# Reading a nanobody interface with a helicase associated domain

The starting design is a nanobody modelled against a largely helical surface of a helicase associated domain-containing protein from Streptomycetaceae. Every structure and binding effect here is computed, and none of these nanobodies was made or measured.

Target sequence: APLGAFERGVAALAQYKAREGSVTVPRGHVERLEDGSEVKLGVFLSNSKSRRAKLTADRLQALAGLGLEWAAQEGAA

Starting nanobody: DVQLQASGGGSVQAGGSLRLSCVASQNLSRFYLLGWYRQVPGSQRERVALIVLEETDYAGSVEGRFTISRDNAKNSIYLQMNNLKPEDSAVYYCRAEGRNQYWGQGTQVTVSS

Folding the sequences together gives this model.
Amino acid sequence: APLGAFERGVAALAQYKAREGSVTVPRGHVERLEDGSEVKLGVFLSNSKSRRAKLTADRLQALAGLGLEWAAQEGAA
Amino acid sequence: DVQLQASGGGSVQAGGSLRLSCVASQNLSRFYLLGWYRQVPGSQRERVALIVLEETDYAGSVEGRFTISRDNAKNSIYLQMNNLKPEDSAVYYCRAEGRNQYWGQGTQVTVSS
């Protein structure tokens, strides 16, 4: 089975970052993964940011580790 | 900086098994995408297996035969390759990605009929 939607988003961001050198992704950007599938990466990131409080600690840490500043900010303090 | 050292390649007859290892110079918890890729000369590097967070994914050509795993205590990523076929012959590269992307140097796998 393929990766779940969040994991596909993480893989897409990692791929984009490796190619572009940045995690600043245009809002409408669609990233094509190695298996030919497409991820609406701009939407994925916007949704993840808006739903930050509902992300599990592991998911938030993954986005922060990939370089998203809003994911690295202390949200609970 | 992070270094990845791949090993475990070699020559094996079809139907055989190999286990690839990739040792990272830092704790694996820093990395949210770990994987193995392979490349035949003249072709693009292709995904073989990934761990993204706690989920695994495999290329269709290796599903059921290969297993990716990690051992955080040893800072290591593994690829267990069973029922090997000649078309699995390639240089295998490990990958770790977090804030930055890192690749191992590659290890040659050769499967003969």

Numbering runs sequentially along each chain, without an antibody scheme. In the binder's CDR1 loop, Tyr32 lies against target Gln61, Ala62 and Gly65, and Leu33 against target Ala11. In CDR2, Val52, Leu53, Glu55 and Asp57 cover the target's N-terminal loop and the helix that follows. In CDR3, Glu97 rests on target Ala14, while the backbone of Arg99 hydrogen-bonds to target Lys17 and Gly65. Framework Tyr37 meets target Glu34.

Each step edits the parent, the best design so far, and is compared with it.

## Step 1: V52R/R99Y

What happens when CDR2 gains an arginine and CDR3 trades one for tyrosine?

Result: The pair is predicted to weaken binding. In the parent, Val52 nestles against target Leu3, Glu7 and Val10, a partly hydrophobic site that may suit a long, charged side chain poorly. The variant has no reliable placement, so its contacts are unknown.

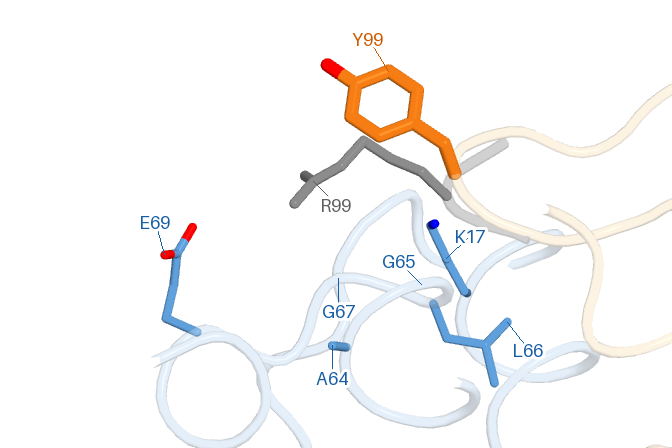
R99Y laid onto the parent's pose, with the old side chain gray, the new one orange, and target residues including Lys17 and Gly65 blue. Throughout, dashed lines are the polar contacts of just the one model drawn; a bond that most other predictions lack is treated as absent in the text.

## Step 2: R95I/G98I

How do two isoleucines fare in CDR3?

Result: They underperform in silico, and the binding geometry is uncertain. The parent's Arg95 only grazes target Ala14, as Gly98 does target Lys17, Gly65 and Leu66. Light contact need not mean a free position: glycine may allow a loop shape that branched isoleucine resists.

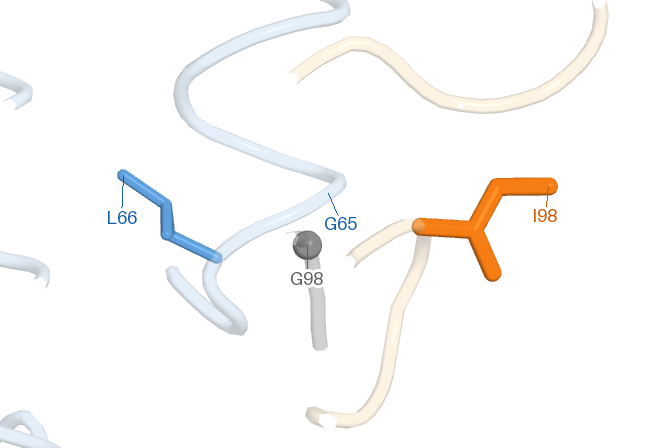
G98I beside target Gly65 and Leu66.

## Step 3: Y32L/G98I

What if isoleucine at binder position 98 comes with a leucine in CDR1?

Result: The modelled interaction gets weaker, with no dependable pose. Leucine lacks the broad ring that Tyr32 lays across target Gln61, Ala62 and Gly65, although the glycine edit could equally be responsible.

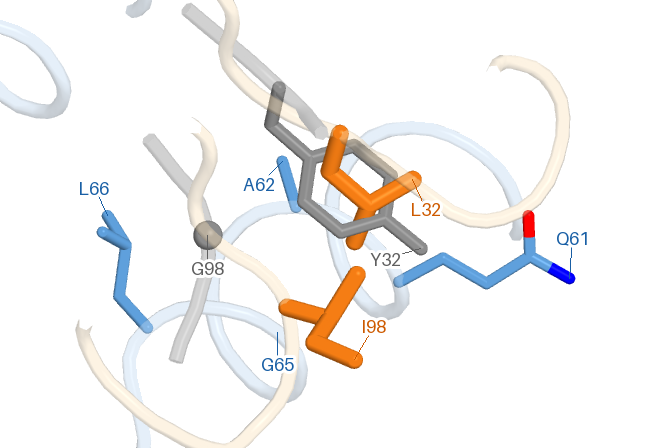
Y32L/G98I near target Gln61, Ala62, Gly65 and Leu66.

## Step 4: L33N/L53P

What follows when leucines in CDR1 and CDR2 become asparagine and proline?

Result: This variant comes out behind in the prediction and cannot be placed with confidence. The parent's Leu33 covers target Ala11, and its Leu53 meets target Phe6 and Glu7. Both edits reduce hydrophobic surface, and proline may also distort CDR2.

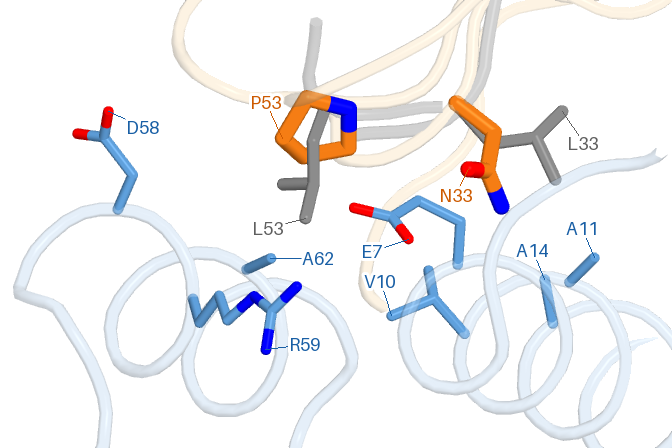
L33N/L53P overlaid on the parent's pose, near target Glu7, Val10, Ala11 and Ala62.

## Step 5: E97W/R99D

Suppose CDR3 takes a tryptophan and an aspartate. What changes?

Result: The edits are predicted to diminish binding, and no trustworthy arrangement emerges. Tryptophan may be too large where Glu97 meets target Ala14. Arg99 bonds through its backbone, which aspartate also has, so any harm from that edit may come through charge or loop shape.

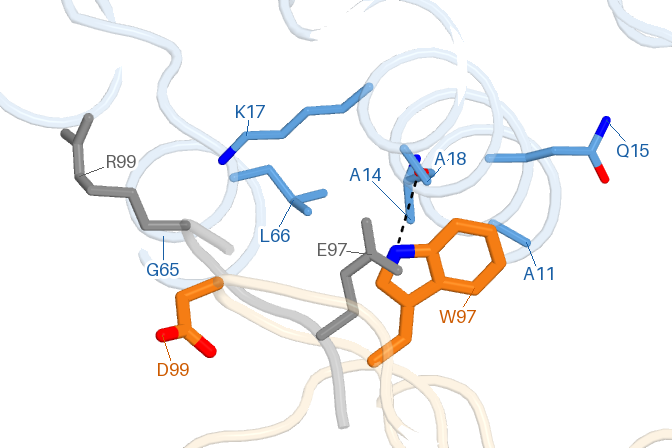
E97W/R99D with target Ala14, Lys17, Ala18 and Gly65.

## Step 6: L53Y/D57Y

What does a pair of tyrosines do in CDR2?

Result: Predicted binding weakens. Leu53 sits against target Phe6 and Glu7 in the parent, and Asp57 against target Leu3. Two rings might crowd these sites, but the new pose is too uncertain to show it.

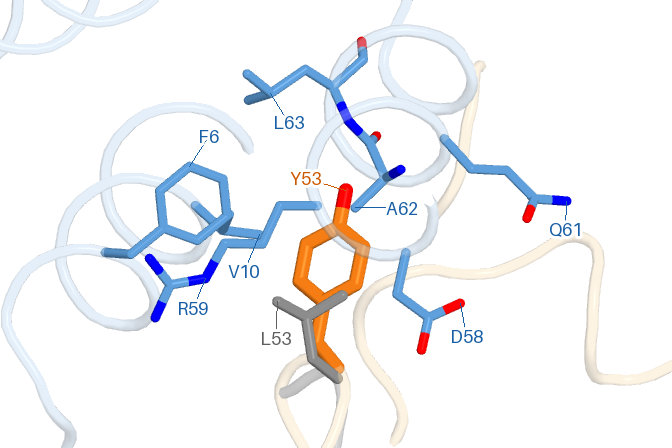
L53Y superimposed on the parent's pose, among target Phe6, Val10, Asp58 and Ala62.

## Step 7: R95K/G98N

How does CDR3 respond to lysine for arginine and asparagine for glycine?

Result: The variant underperforms in silico, without a well-defined pose. Both original residues touch the target only lightly, so contacts explain little. Because lysine keeps the positive charge, suspicion falls on the lost glycine, though that edit is not isolated.

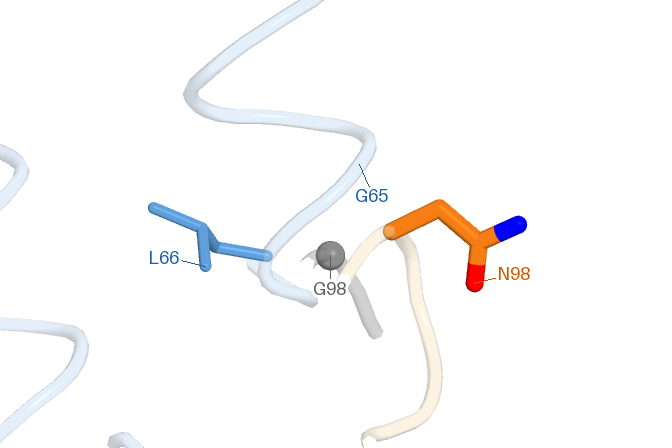
G98N next to target Gly65 and Leu66.

## Step 8: L53R/R99A

What about arginine in CDR2 together with alanine in CDR3?

Result: The modelled interaction gets weaker, and its geometry is unresolved. A charge replaces the leucine beside target Phe6, plausibly spoiling a hydrophobic contact. Alanine could in principle keep the backbone bonds to target Lys17 and Gly65, but only if the loop holds its shape.

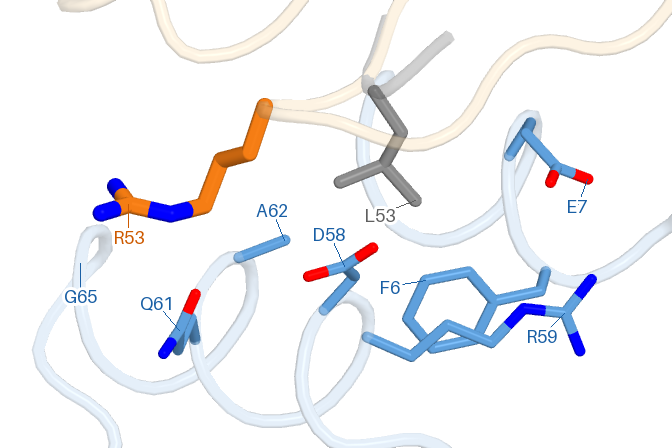
L53R amid target Phe6, Glu7, Asp58 and Ala62.

## Step 9: D57E/R99W

Where do a longer acid in CDR2 and a tryptophan in CDR3 lead?

Result: They come out behind in the prediction, with no credible placement. Glutamate retains the negative charge next to target Leu3, while tryptophan puts a bulky ring on the residue that bonds to target Lys17 and Gly65. Either could be the cause.

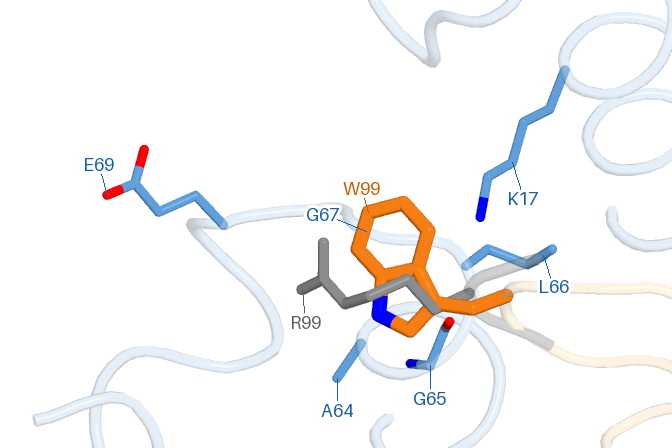
R99W near target Lys17, Ala64, Gly65 and Glu69.

## Step 10: L53W/G98N

What is the effect of tryptophan in CDR2 and asparagine in CDR3?

Result: The combination is predicted to weaken binding, and its contacts cannot be read reliably. The leucine's site by target Phe6 and Glu7 may not accommodate an indole, and the binder again loses its glycine beside target Gly65 and Leu66.

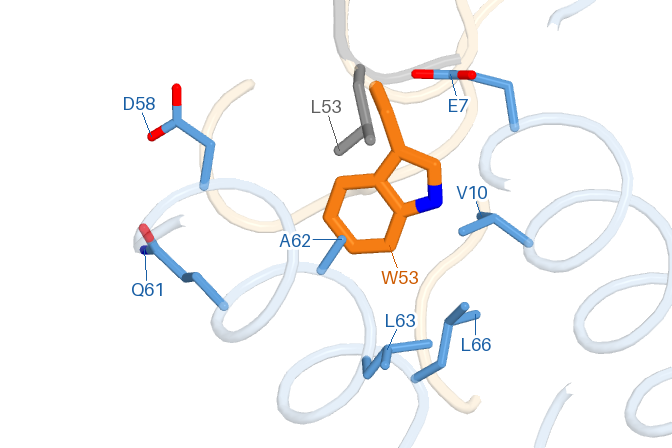
L53W laid onto the parent's pose, with target Glu7, Val10, Ala62 and Leu66.

## Step 11: L33V/D57N

What happens when a CDR1 leucine shrinks to valine and a CDR2 aspartate becomes its amide?

Result: The pair is predicted to boost binding greatly, and this variant becomes the parent. Asn57 keeps the contact with target Leu3 and adds a hydrogen bond to the backbone of target Ala1. Unlike aspartate, its side chain is neutral and can donate hydrogen bonds, which may suit this loop. Where Leu33 pressed on target Ala11, Val33 just brushes target Val10, Ala11 and Ala14.

Elsewhere, binder Glu63 gains a hydrogen bond to the target's Ala1 backbone, and binder Gln101 reaches target Ala18. The smaller valine may let the nanobody settle better, but the credit cannot be divided between the edits.

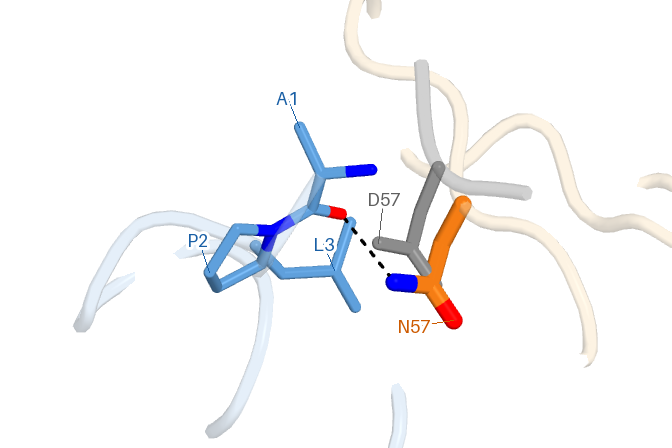
D57N beside target Ala1, Pro2 and Leu3.

## Step 12: T56F/R99S

How does this parent take phenylalanine in CDR2 and serine in CDR3?

Result: The modelled interaction gets much weaker, and a reliable pose is lost. Besides its backbone bonds, the parent's Arg99 hydrogen-bonds to the backbone of target Ala64, probably beyond serine's reach. Thr56 only skims target Ala1 and Leu3, and a ring there may carry its own cost.

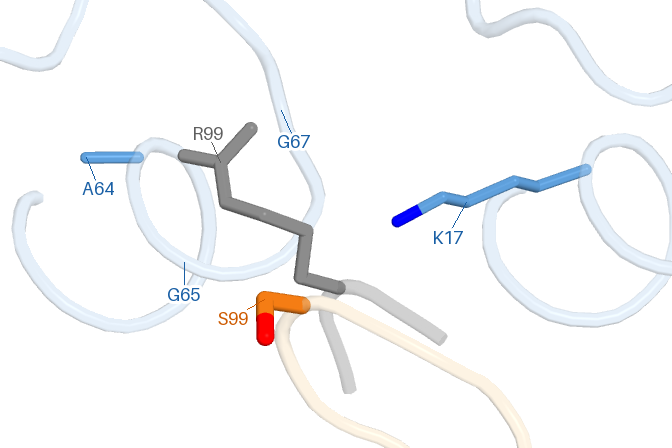
R99S with target Lys17, Ala64, Gly65 and Gly67.

## Step 13: E54R/E97Q

What if glutamates in CDR2 and CDR3 become arginine and glutamine?

Result: The variant outperforms the parent in silico, and both edits are carried forward. Glu54 had no consistent partner, whereas Arg54 forms a salt bridge with target Asp58. Gln97 still rests on target Ala14 and now hydrogen-bonds to its backbone. Each edit replaces an acid with a hydrogen-bond donor and adds a contact, so both may contribute.

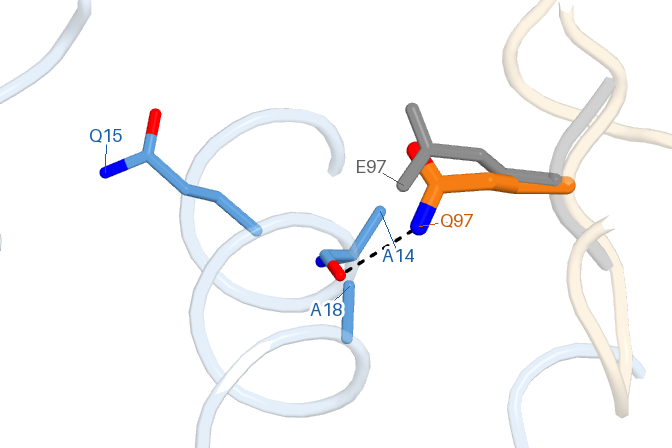
E97Q against target Ala14, Gln15 and Ala18.

## Step 14: Q97H/N100D

What do histidine and aspartate do in CDR3?

Result: They are predicted to strengthen binding and pass into the parent. His97 stays against target Ala14 but lacks glutamine's hydrogen bond, and neither Asn100 nor Asp100 holds a steady contact with the target. Binder Val33 now sits more firmly on target Val10. These contacts do not fully explain the gain.

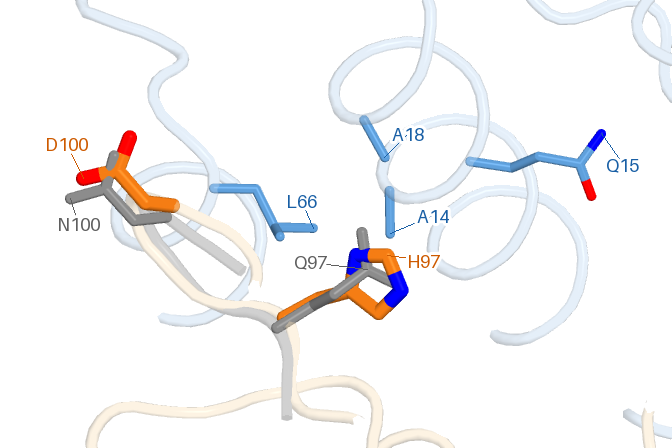
Q97H/N100D shown with target Ala14, Gln15, Ala18 and Leu66.

## Step 15: R95E/G98K

Suppose CDR3 reverses one charge and gains a lysine. What then?

Result: The design comes out behind in the prediction. Glu95 loses arginine's faint contact with target Ala18 and Glu34, and Lys98 touches the target no more than glycine did.

The surrounding interface shifts. Binder Tyr32 gains a hydrogen bond to target Gln61 but leaves target Gly65. Target Glu34 hydrogen-bonds to the backbone of binder Arg47 in place of binder Tyr37. Binder Leu53 reaches target Asp58, while binder Val33 loosens from target Val10. The cost may therefore be indirect.

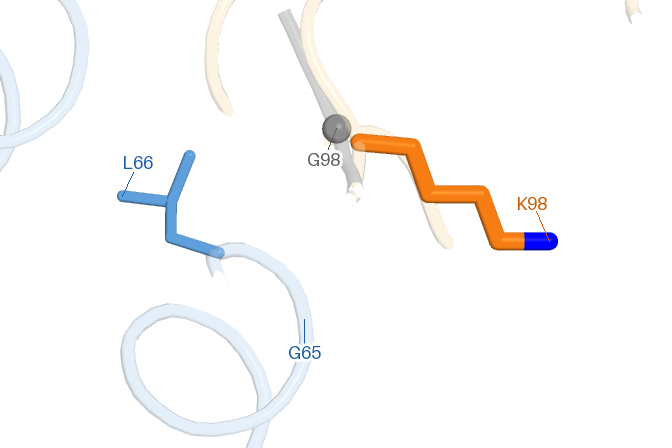
G98K alongside target Gly65 and Leu66.

## Step 16: T56F/N57L

How do two neighbouring hydrophobic side chains fare in CDR2?

Result: They are predicted to diminish binding sharply. Leu57 still meets target Leu3 but cannot make asparagine's hydrogen bond to target Ala1, and Phe56 merely grazes those residues, as threonine did. Binder His97 gains contact with target Ala18, while binder Val33 and Arg47 lose their packing against target Val10 and Glu34, respectively. The missing hydrogen bond is a plausible cause, but T56F also features in the large drop at step 12.

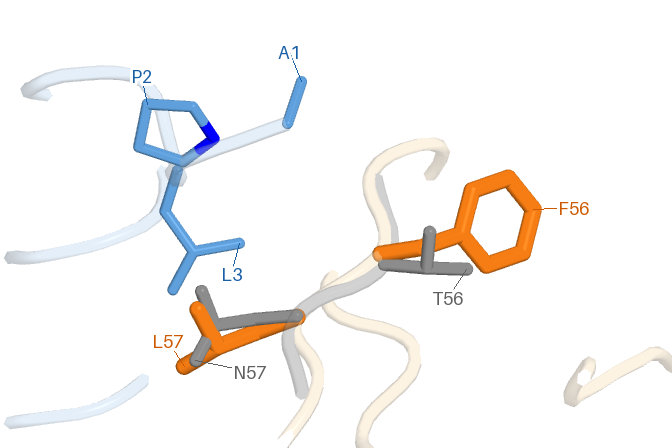
T56F/N57L by target Ala1, Pro2 and Leu3.

## Step 17: V52Y/E55F

What comes of aromatic rings in place of a valine and a glutamate in CDR2?

Result: The variant underperforms heavily in silico and has no dependable placement. Tyrosine may overfill valine's site among target Leu3, Glu7 and Val10. Replacing Glu55 removes a like charge near target Glu7, but also the group that hydrogen-bonds to the backbone of target Gly4.

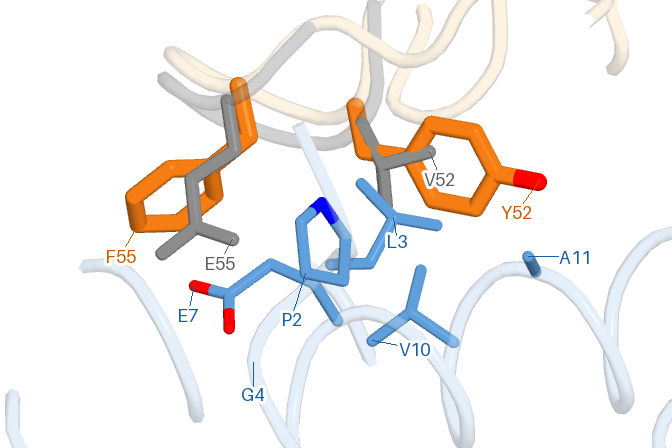
V52Y/E55F overlaid on the parent's pose, with target Leu3, Gly4, Glu7 and Val10.

## Step 18: Y32H/V52R

What happens with histidine in CDR1 and arginine in CDR2?

Result: The modelled interaction gets far weaker, and the pose is uncertain. Histidine offers a smaller, more polar ring to target Gln61, Ala62 and Gly65. As in step 1, arginine brings length and charge to the site by target Leu3 and Val10. Either edit could disturb the packing.

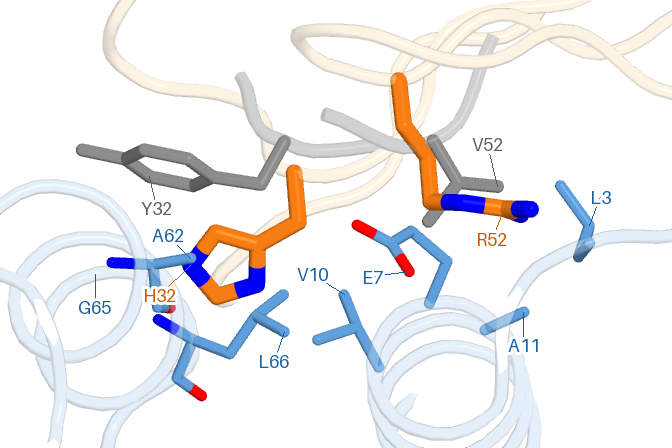
Y32H/V52R superimposed on the parent's pose, near target Leu3, Glu7, Val10, Ala62 and Gly65.

## The final design: L33V/E54R/D57N/E97H/N100D

The best design is the one from step 14, which builds on steps 11 and 13. It comes out far ahead of the start in the prediction, with a confidently modelled interface.

Final nanobody: DVQLQASGGGSVQAGGSLRLSCVASQNLSRFYVLGWYRQVPGSQRERVALIVLRETNYAGSVEGRFTISRDNAKNSIYLQMNNLKPEDSAVYYCRAHGRDQYWGQGTQVTVSS

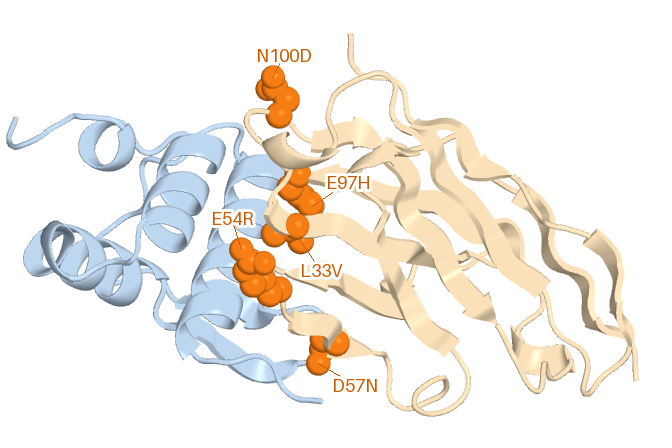
The whole final complex, with the target pale blue, the binder pale orange, and side chains that differ from the start as orange spheres.

## What does this target want from a binder?

The predictions favor compact hydrophobic side chains at the centre: binder Val33 on target Val10 and Ala14, binder Val52 on target Leu3, Glu7 and Val10, and binder Leu53 on target Phe6, Glu7 and Ala62. Around them, the binder's Tyr32 lays a ring along the helix bearing target Gln61 and Gly65, and its His97 and Gln101 cover target Ala14 and Ala18.

At the edges they favor matched polar groups. Binder Asn57 and Glu63 bond to the target backbone at Ala1, and binder Glu55 does so at Gly4. Binder Arg54 pairs with target Asp58, while framework Tyr37 and Arg47 hold target Glu34. In CDR3 they favor keeping Arg95, Gly98 and Arg99, whose backbone bonds to target Lys17 and Gly65.

They disfavor variants with aromatic or charged residues at binder positions 52 and 53, phenylalanine at 56, or replacements for Tyr32, Gly98 and Arg99. Since every edit came with a partner, these preferences for single positions remain inferences. Overall, the predictions favor a snug centre and well-placed polar contacts over added hydrophobic bulk.